Student: How does a small helical binder hold on to a surface where greasy side chains lie right beside acidic ones? That is the problem posed by this site on a luciferase family protein from Actinomycetes.

The target sequence is: MSDDHGDVLWEAFVIALLAVGPVAERRSRYGDKPALFTASREIAHMEAPGVIDLRITRAGWRQVQEHFSGDPAVRRDPSRRDWIELHVSSSADLDRLGGLLAAALAANS

The starting minibinder is: MKEELLKIIESEKDNIRKFALKVIKLIEKDSDEYKDYKVAKGVKETAKAELDFLDSLEKIIEEL

Predicted complex (target, then binder):
């Protein structure tokens, strides 16, 4: 995926989360990369073009895992207990993931 | 009247979100026309400013 397409998908991701609730865009605490914060903490950052780390939390994941554990865009490493990795190839993936994004924002509010 | 104003504001927030995402989908479809990340960023910044303004209006109305 090109850097430009990855940047467009990041902007689409920000818009999708803004539709759910207030987030602020800042530089990540984990490196020189774009990130999103609630009032309380960093909840997302772009690791690479089309690859977004999202803080779902263990509790949030339990609420949605039945629906999203089989989704090809959703990657979970059990050793990263609160984070999932989203592999977004188009804005249509973000439409499909709307419930997951809402759960992440609710878990970190 | 308070409830009606809040409903109108929620409808406008939804319209802003839908329009912004529609423009993003057009950027993806026509990669030759919308390869510039700055266009997508501008769409997002405009949507955020509009949503922040409407959030402020909601808070004022809720306190009336």
């Amino acid at each position: 995926m090109s850097d430009d397409h990855g940047d467009v998908l990041w902007e689409a991701f920000v818009i999708a989360l803004l539709a759910v609730g207030p987030v602020a865009e800042r530089r990540s605490r984990y490196g020189d990369k774009p990130a999103l914060f609630t009032a309380s903490r960093e909840i997302a950052h772009m690791e690479a073009p089309g690859v977004i780390d999202l803080r779902i939390t263990r509790a949030g994941w339990r609420q949605v895992q039945e629906h999203f554990s089989g989704d090809p865009a959703v990657r979970r490493d059990p050793s990263r207990r609160d984070w999932i990795e989203l592999h977004v190839s188009s804005s249509a993936d973000l439409d499909r993931l709307g419930g997951l994004l809402a759960a992440a924002l609710a878990a970190n509010s | 009247m308070k409830e009606e104003l809040l409903k109108i504001i929620e409808s406008e927030k939804d319209n802003i979100r839908k329009f912004a995402l529609k423009v993003i989908k057009l950027i993806e479809k026509d990669s030759d026309e919308y390869k510039d990340y700055k266009v997508a960023k501008g769409v997002k910044e405009t949507a955020k400013a509009e949503l922040d303004f409407l959030d402020s209006l909601e808070k004022i109305i809720e306190e009336l």

Tutor: It has to cover the nonpolar patch while accommodating the charges around it. A target helix presents V8, A12, I15, L18 and A19, with the target's acidic D4, D7, E11, E25 and D95 nearby, and two binder helices lie against this surface. Each edit's effect is inferred from how a predicted interface scores, so structures and outcomes alike are computed, not measured. Every mutant is made from the best design so far and compared with it.

Student: What happens with E28K and K41T together?

Tutor: The modelled interface deteriorates sharply. E28, on the binder's first helix, hydrogen-bonds to target H5 and S91, including the S91 backbone, while K41, on the second, rests against target E11. The mutant has no reliable placement on the target, and the blame cannot be divided between its edits.

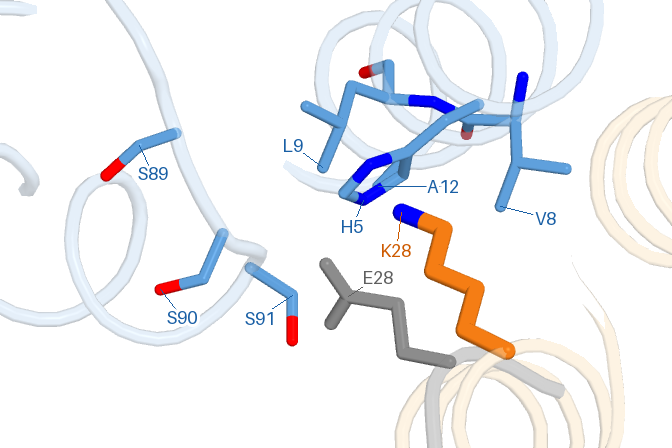
E28K overlaid on the earlier pose near target H5, S90 and S91, with the old side chain gray, the new one orange and target residues blue. These views use one predicted model apiece and draw its polar contacts as dashes; only those that persist from model to model count as bonds in the text.

Student: And K35E?

Tutor: It is predicted to be damaging. K35, in the binder's loop, only grazes target D4, yet the mutant cannot be positioned with confidence. Putting another negative charge near an acidic patch may be the cause.

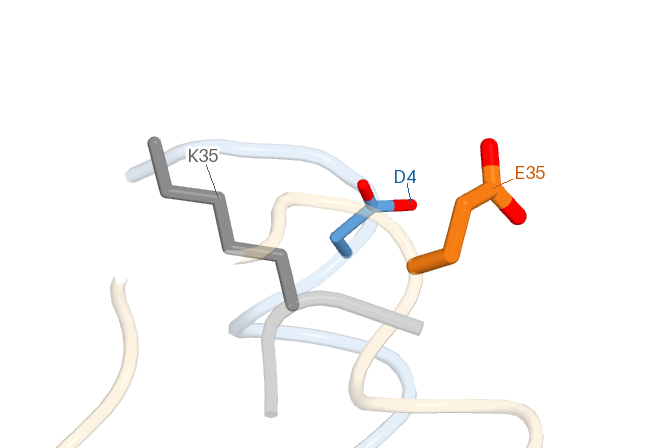
K35E overlaid on the earlier pose beside target D4.

Student: What about D30E, also in the loop?

Tutor: That is predicted to be tolerated, with essentially no change. Neither side chain keeps a contact with the target, and the charge is the same. The starting design stays.

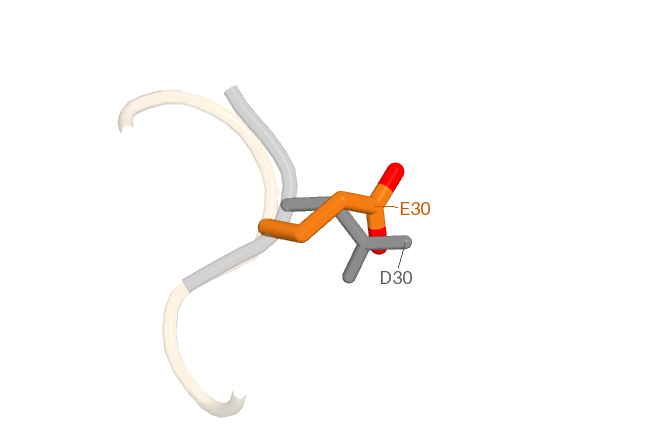
D30E, with no target residue close enough to draw.

Student: How does Y37W with A40E fare?

Tutor: It is far inferior by the score. On the binder's second helix, Y37 leans on target D7 and A40 fits against target V8 and E11. The mutant's pose is uncertain. A bulkier ring could crowd the site, or glutamate could repel target E11, but the pair does not separate these possibilities.

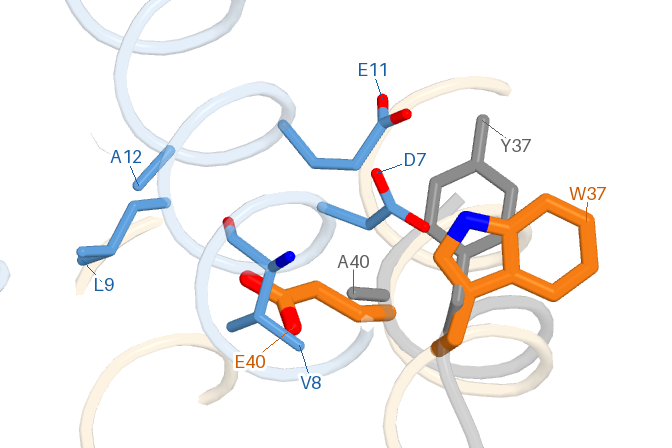
Y37W and A40E overlaid on the earlier pose near target D7, V8 and E11.

Student: And Y37M alone?

Tutor: Predicted affinity decreases, and no dependable pose emerges. Methionine replaces the tyrosine beside target D7 with a flexible, nonpolar chain, which presumably has little to offer a carboxylate.

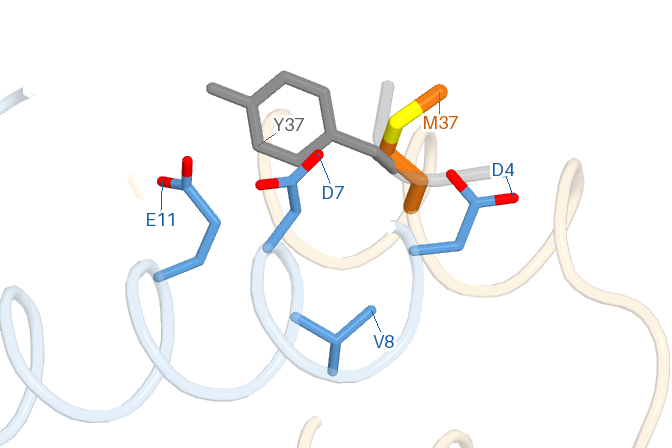
Y37M near target D4, D7 and E11.

Student: What does E28D do?

Tutor: The modelled interface deteriorates. Aspartate keeps the charge but is one carbon shorter, so it may fall short of glutamate's hydrogen bonds to target H5 and S91. That is an inference, as the mutant's position is unresolved.

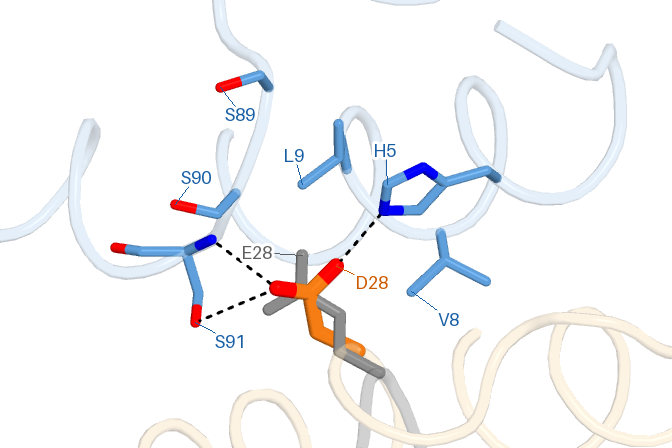
E28D near target H5, S90 and S91.

Student: And I24L?

Tutor: This mutant is inferior by the score. I24, on the binder's first helix, nestles against target A12 and I15, and with leucine the docking becomes uncertain. The two side chains have the same size but branch differently, suggesting that shape matters here.

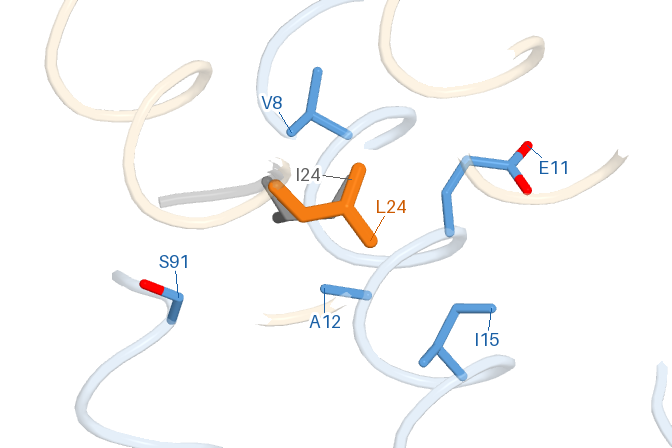
I24L near target V8, A12 and I15.

Student: What about E28Q?

Tutor: Predicted affinity decreases steeply, with no trustworthy pose. Glutamine has glutamate's reach but exchanges the carboxylate for a neutral amide. It may be unable to reproduce the hydrogen bonds to target H5 and S91, while still being a polar group that needs partners.

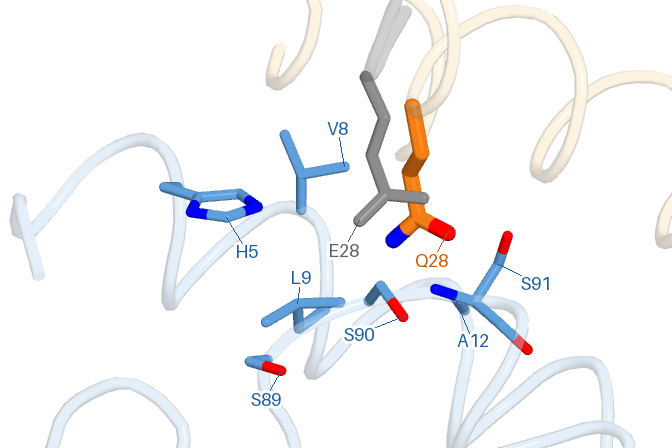
E28Q near target H5, S90 and S91.

Student: How about A40L?

Tutor: It is predicted to be damaging. The binder's alanine lies close against target V8 and E11, and the leucine mutant finds no convincing placement. There is probably little room for a larger side chain.

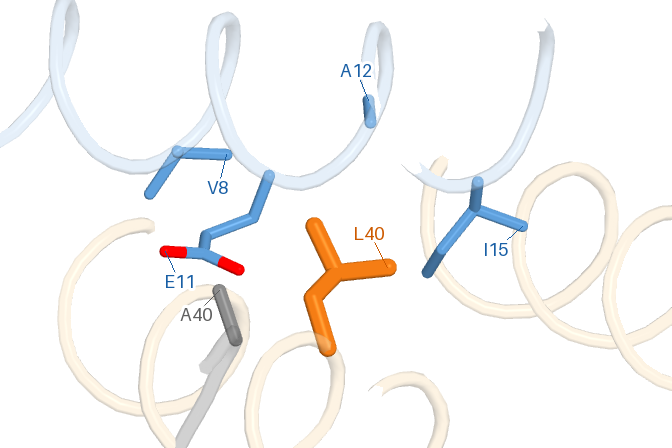
A40L near target V8, E11 and A12.

Student: And E28R?

Tutor: The modelled interface deteriorates severely, and the pose is again in doubt. Arginine is long, positive and a hydrogen-bond donor, plausibly a poor substitute for an acceptor beside the target's S91. None of these edits is carried forward.

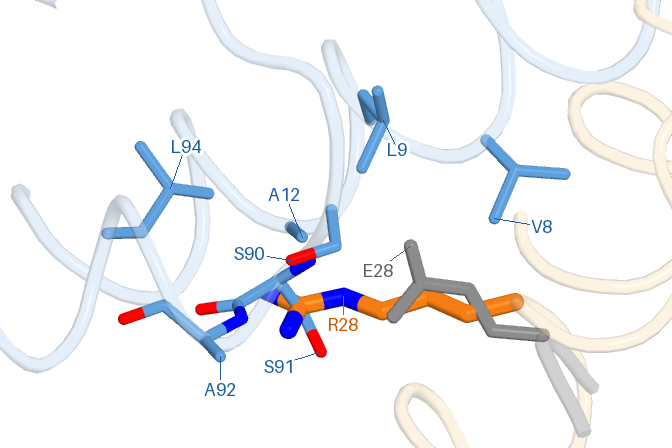
E28R overlaid on the earlier pose near target L9, S90 and S91.

Student: What comes of Y37K with K41R?

Tutor: The pair is predicted to be advantageous and becomes the best design so far. Binder K37 keeps tyrosine's contact with target D7 and adds a salt bridge to it. Binder R41 likewise stays against target E11 and gains a salt bridge there. Both bring positive charge to the acidic side of the target helix, though neither can be credited alone.

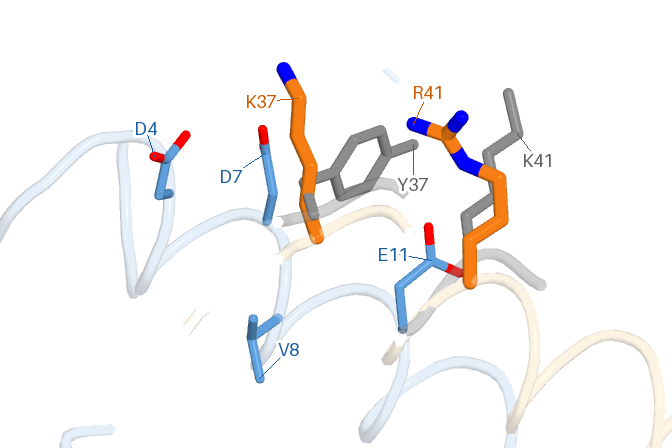
Y37K and K41R near target D4, D7 and E11.

Student: From there, what about A20T with K37E?

Tutor: Predicted affinity decreases greatly, and the mutant lacks a credible pose. A20, on the binder's first helix, touches target I15, where threonine adds bulk and a hydroxyl. K37E replaces the salt-bridge partner of target D7 with a like charge. Repulsion is a reasonable suspect, but either edit could contribute.

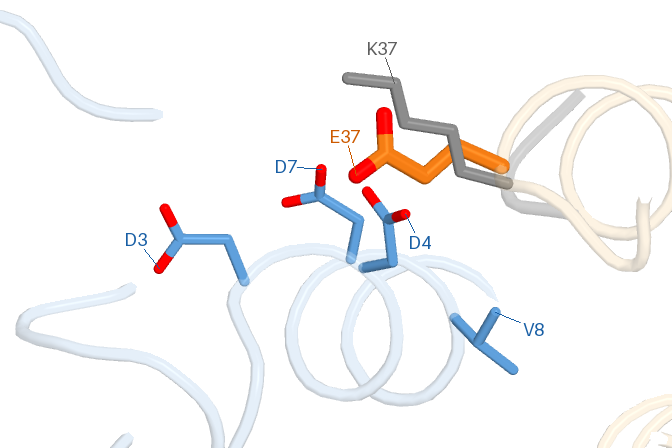
K37E overlaid on the earlier pose near target D4 and D7.

Student: And I27R?

Tutor: It is much inferior by the score. I27, on the binder's first helix, just brushes target V8, and arginine makes no lasting target contact. New contacts appear elsewhere, including a hydrogen bond from binder E33 to target S2 and binder K37 meeting target D4. These changes do not explain so large a loss.

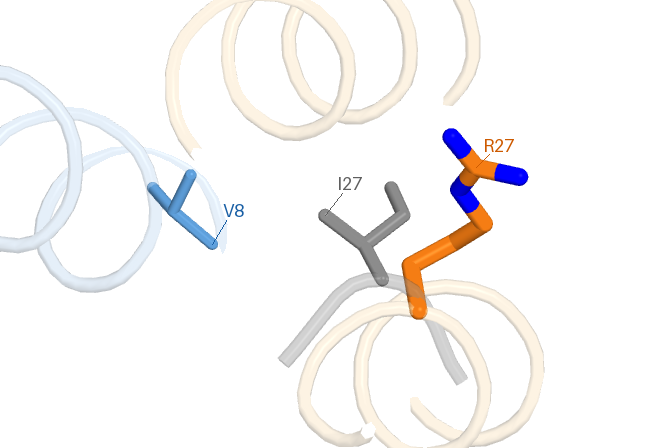
I27R beside target V8.

Student: What does E28L do?

Tutor: It is predicted to be tolerated, scoring about level, so it is not kept. Leucine gives up the hydrogen bonds and instead lies against target V8, L9, A12 and S91. Elsewhere, binder R17 hydrogen-bonds to the target L18 backbone, binder L21 reaches target A16, and binder K48 pairs with target E25. Nonpolar packing may compensate in a way the polar replacements cannot, although those were made before K37 and R41 were present.

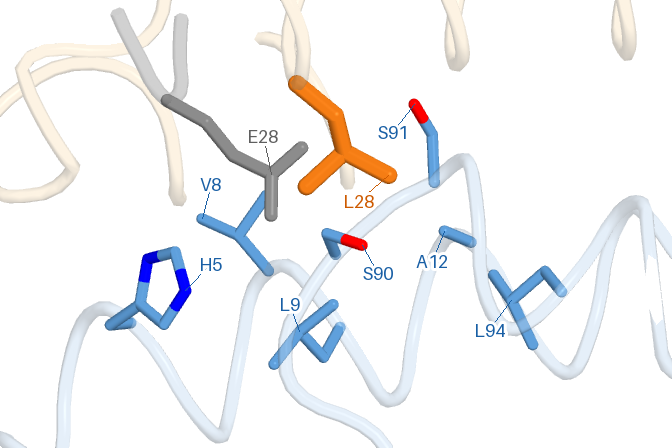
E28L near target V8, L9, A12 and S91.

Student: And R41Q?

Tutor: Predicted affinity decreases. The binder's glutamine still touches target E11, but the salt bridge is gone. This single edit suggests that the charge pairing contributes beyond simple contact, and R41 stays.

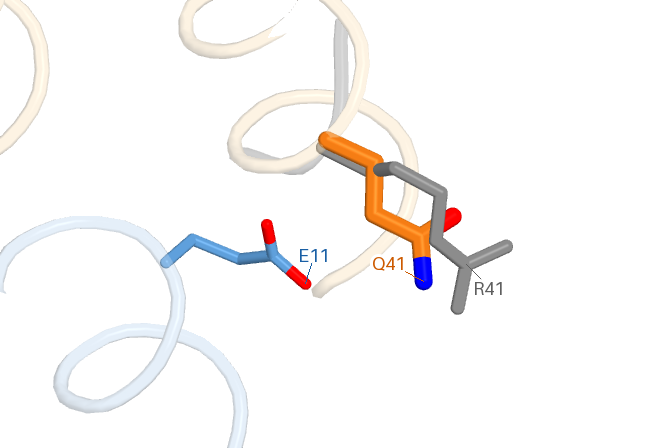
R41Q beside target E11.

Student: How does L51I fare?

Tutor: The modelled interface improves, making this the best design so far. Both side chains, farther along the binder's second helix, touch target L18, and binder R17 now also meets target I15. Isoleucine's branching may seat the helices a little differently, but the contacts give no firm explanation.

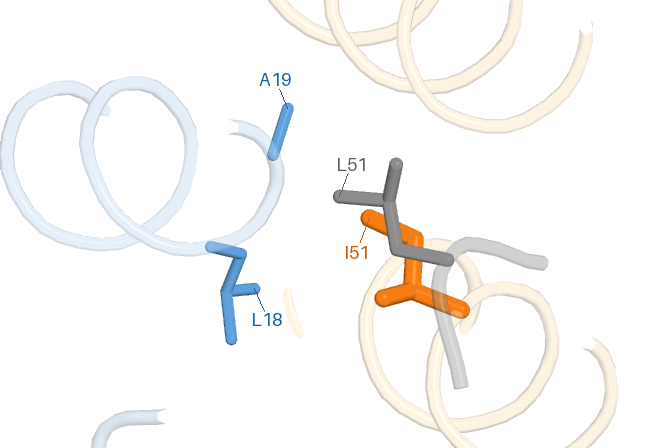
L51I near target L18 and A19.

Student: What about the binder edit K18E?

Tutor: Predicted affinity is essentially unchanged. This first-helix position has no persistent target contact with either residue, which probably explains why reversing its charge matters so little. The binder keeps K18.

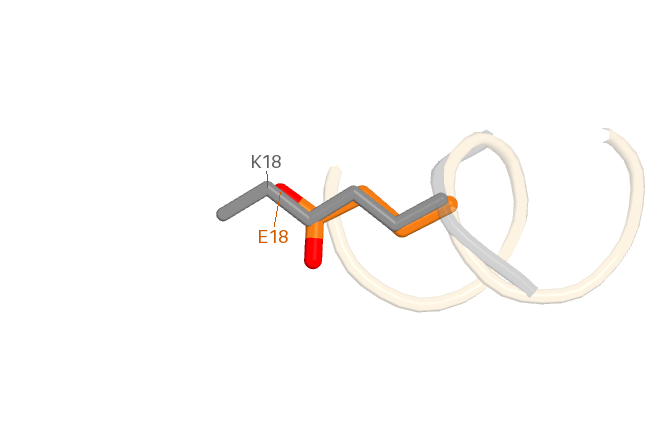
K18E, with no target residue near enough to draw.

Student: And L21F?

Tutor: It is superior by the score and is kept. Leucine, on the binder's first helix, touches target A12 and I15. Phenylalanine retains both and extends to target A16, S91, L94 and D95, so the ring appears to fill space that leucine leaves open. Binder R17 also gains a salt bridge to target D95, and binder A47 meets target I15, while binder I24 loses its contact with that residue.

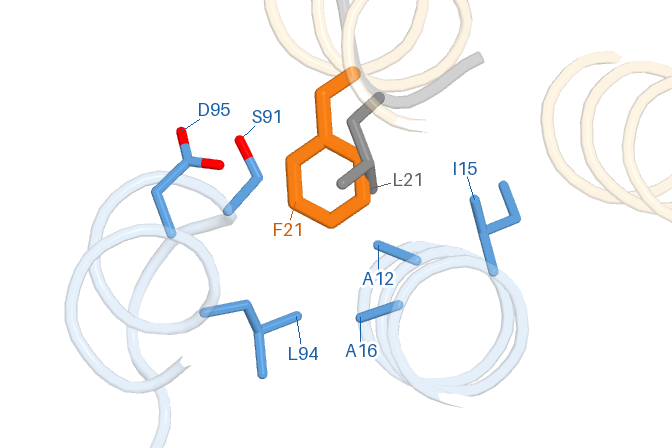
L21F among target A12, I15, A16, S91, L94 and D95.

Student: Which design is best overall?

Tutor: The one carrying L21F, Y37K, K41R and L51I. It is far superior to the start by the score, and its interface is predicted with confidence.

Its sequence is: MKEELLKIIESEKDNIRKFAFKVIKLIEKDSDEYKDKKVARGVKETAKAEIDFLDSLEKIIEEL

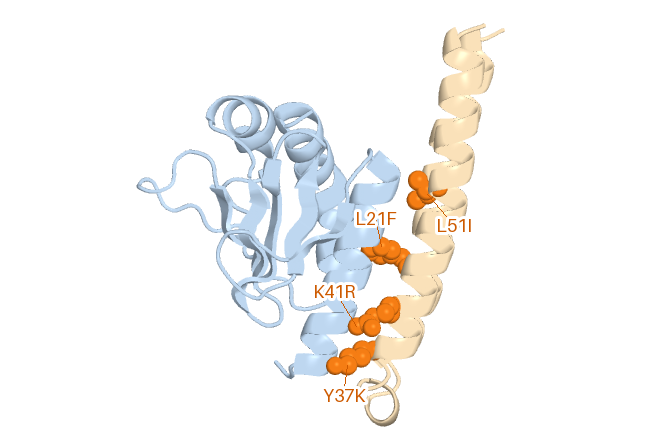
The final complex, with the target pale blue, the binder pale orange and side chains that differ from the start as orange spheres.

Student: So what does this target want from a binder?

Tutor: The predictions favor a closely fitted nonpolar center. That means an aromatic ring at binder position 21, between target I15 and L94, isoleucine at 24 against target V8 and A12, and isoleucine at 51 against target L18 and A19. Small alanines sit at binder positions 20 and 40, though only 40 is probed by a single edit.

Around that center, they favor positive side chains facing the target's acids. Binder K37 pairs with target D4 and D7, and binder R41 with target E11. Binder K44 also bridges to target E11 and E25, and binder R17 and K25 to target D95, although those three positions are never varied. Binder position 28 suits glutamate, hydrogen-bonding to target S91, or about equally leucine, which uses the neighboring nonpolar surface.

The predictions argue against acidic residues near the target's D4, D7 and E11, added bulk at binder position 40, leucine at 24, arginine at 27, and aspartate, glutamine or a positive charge at 28.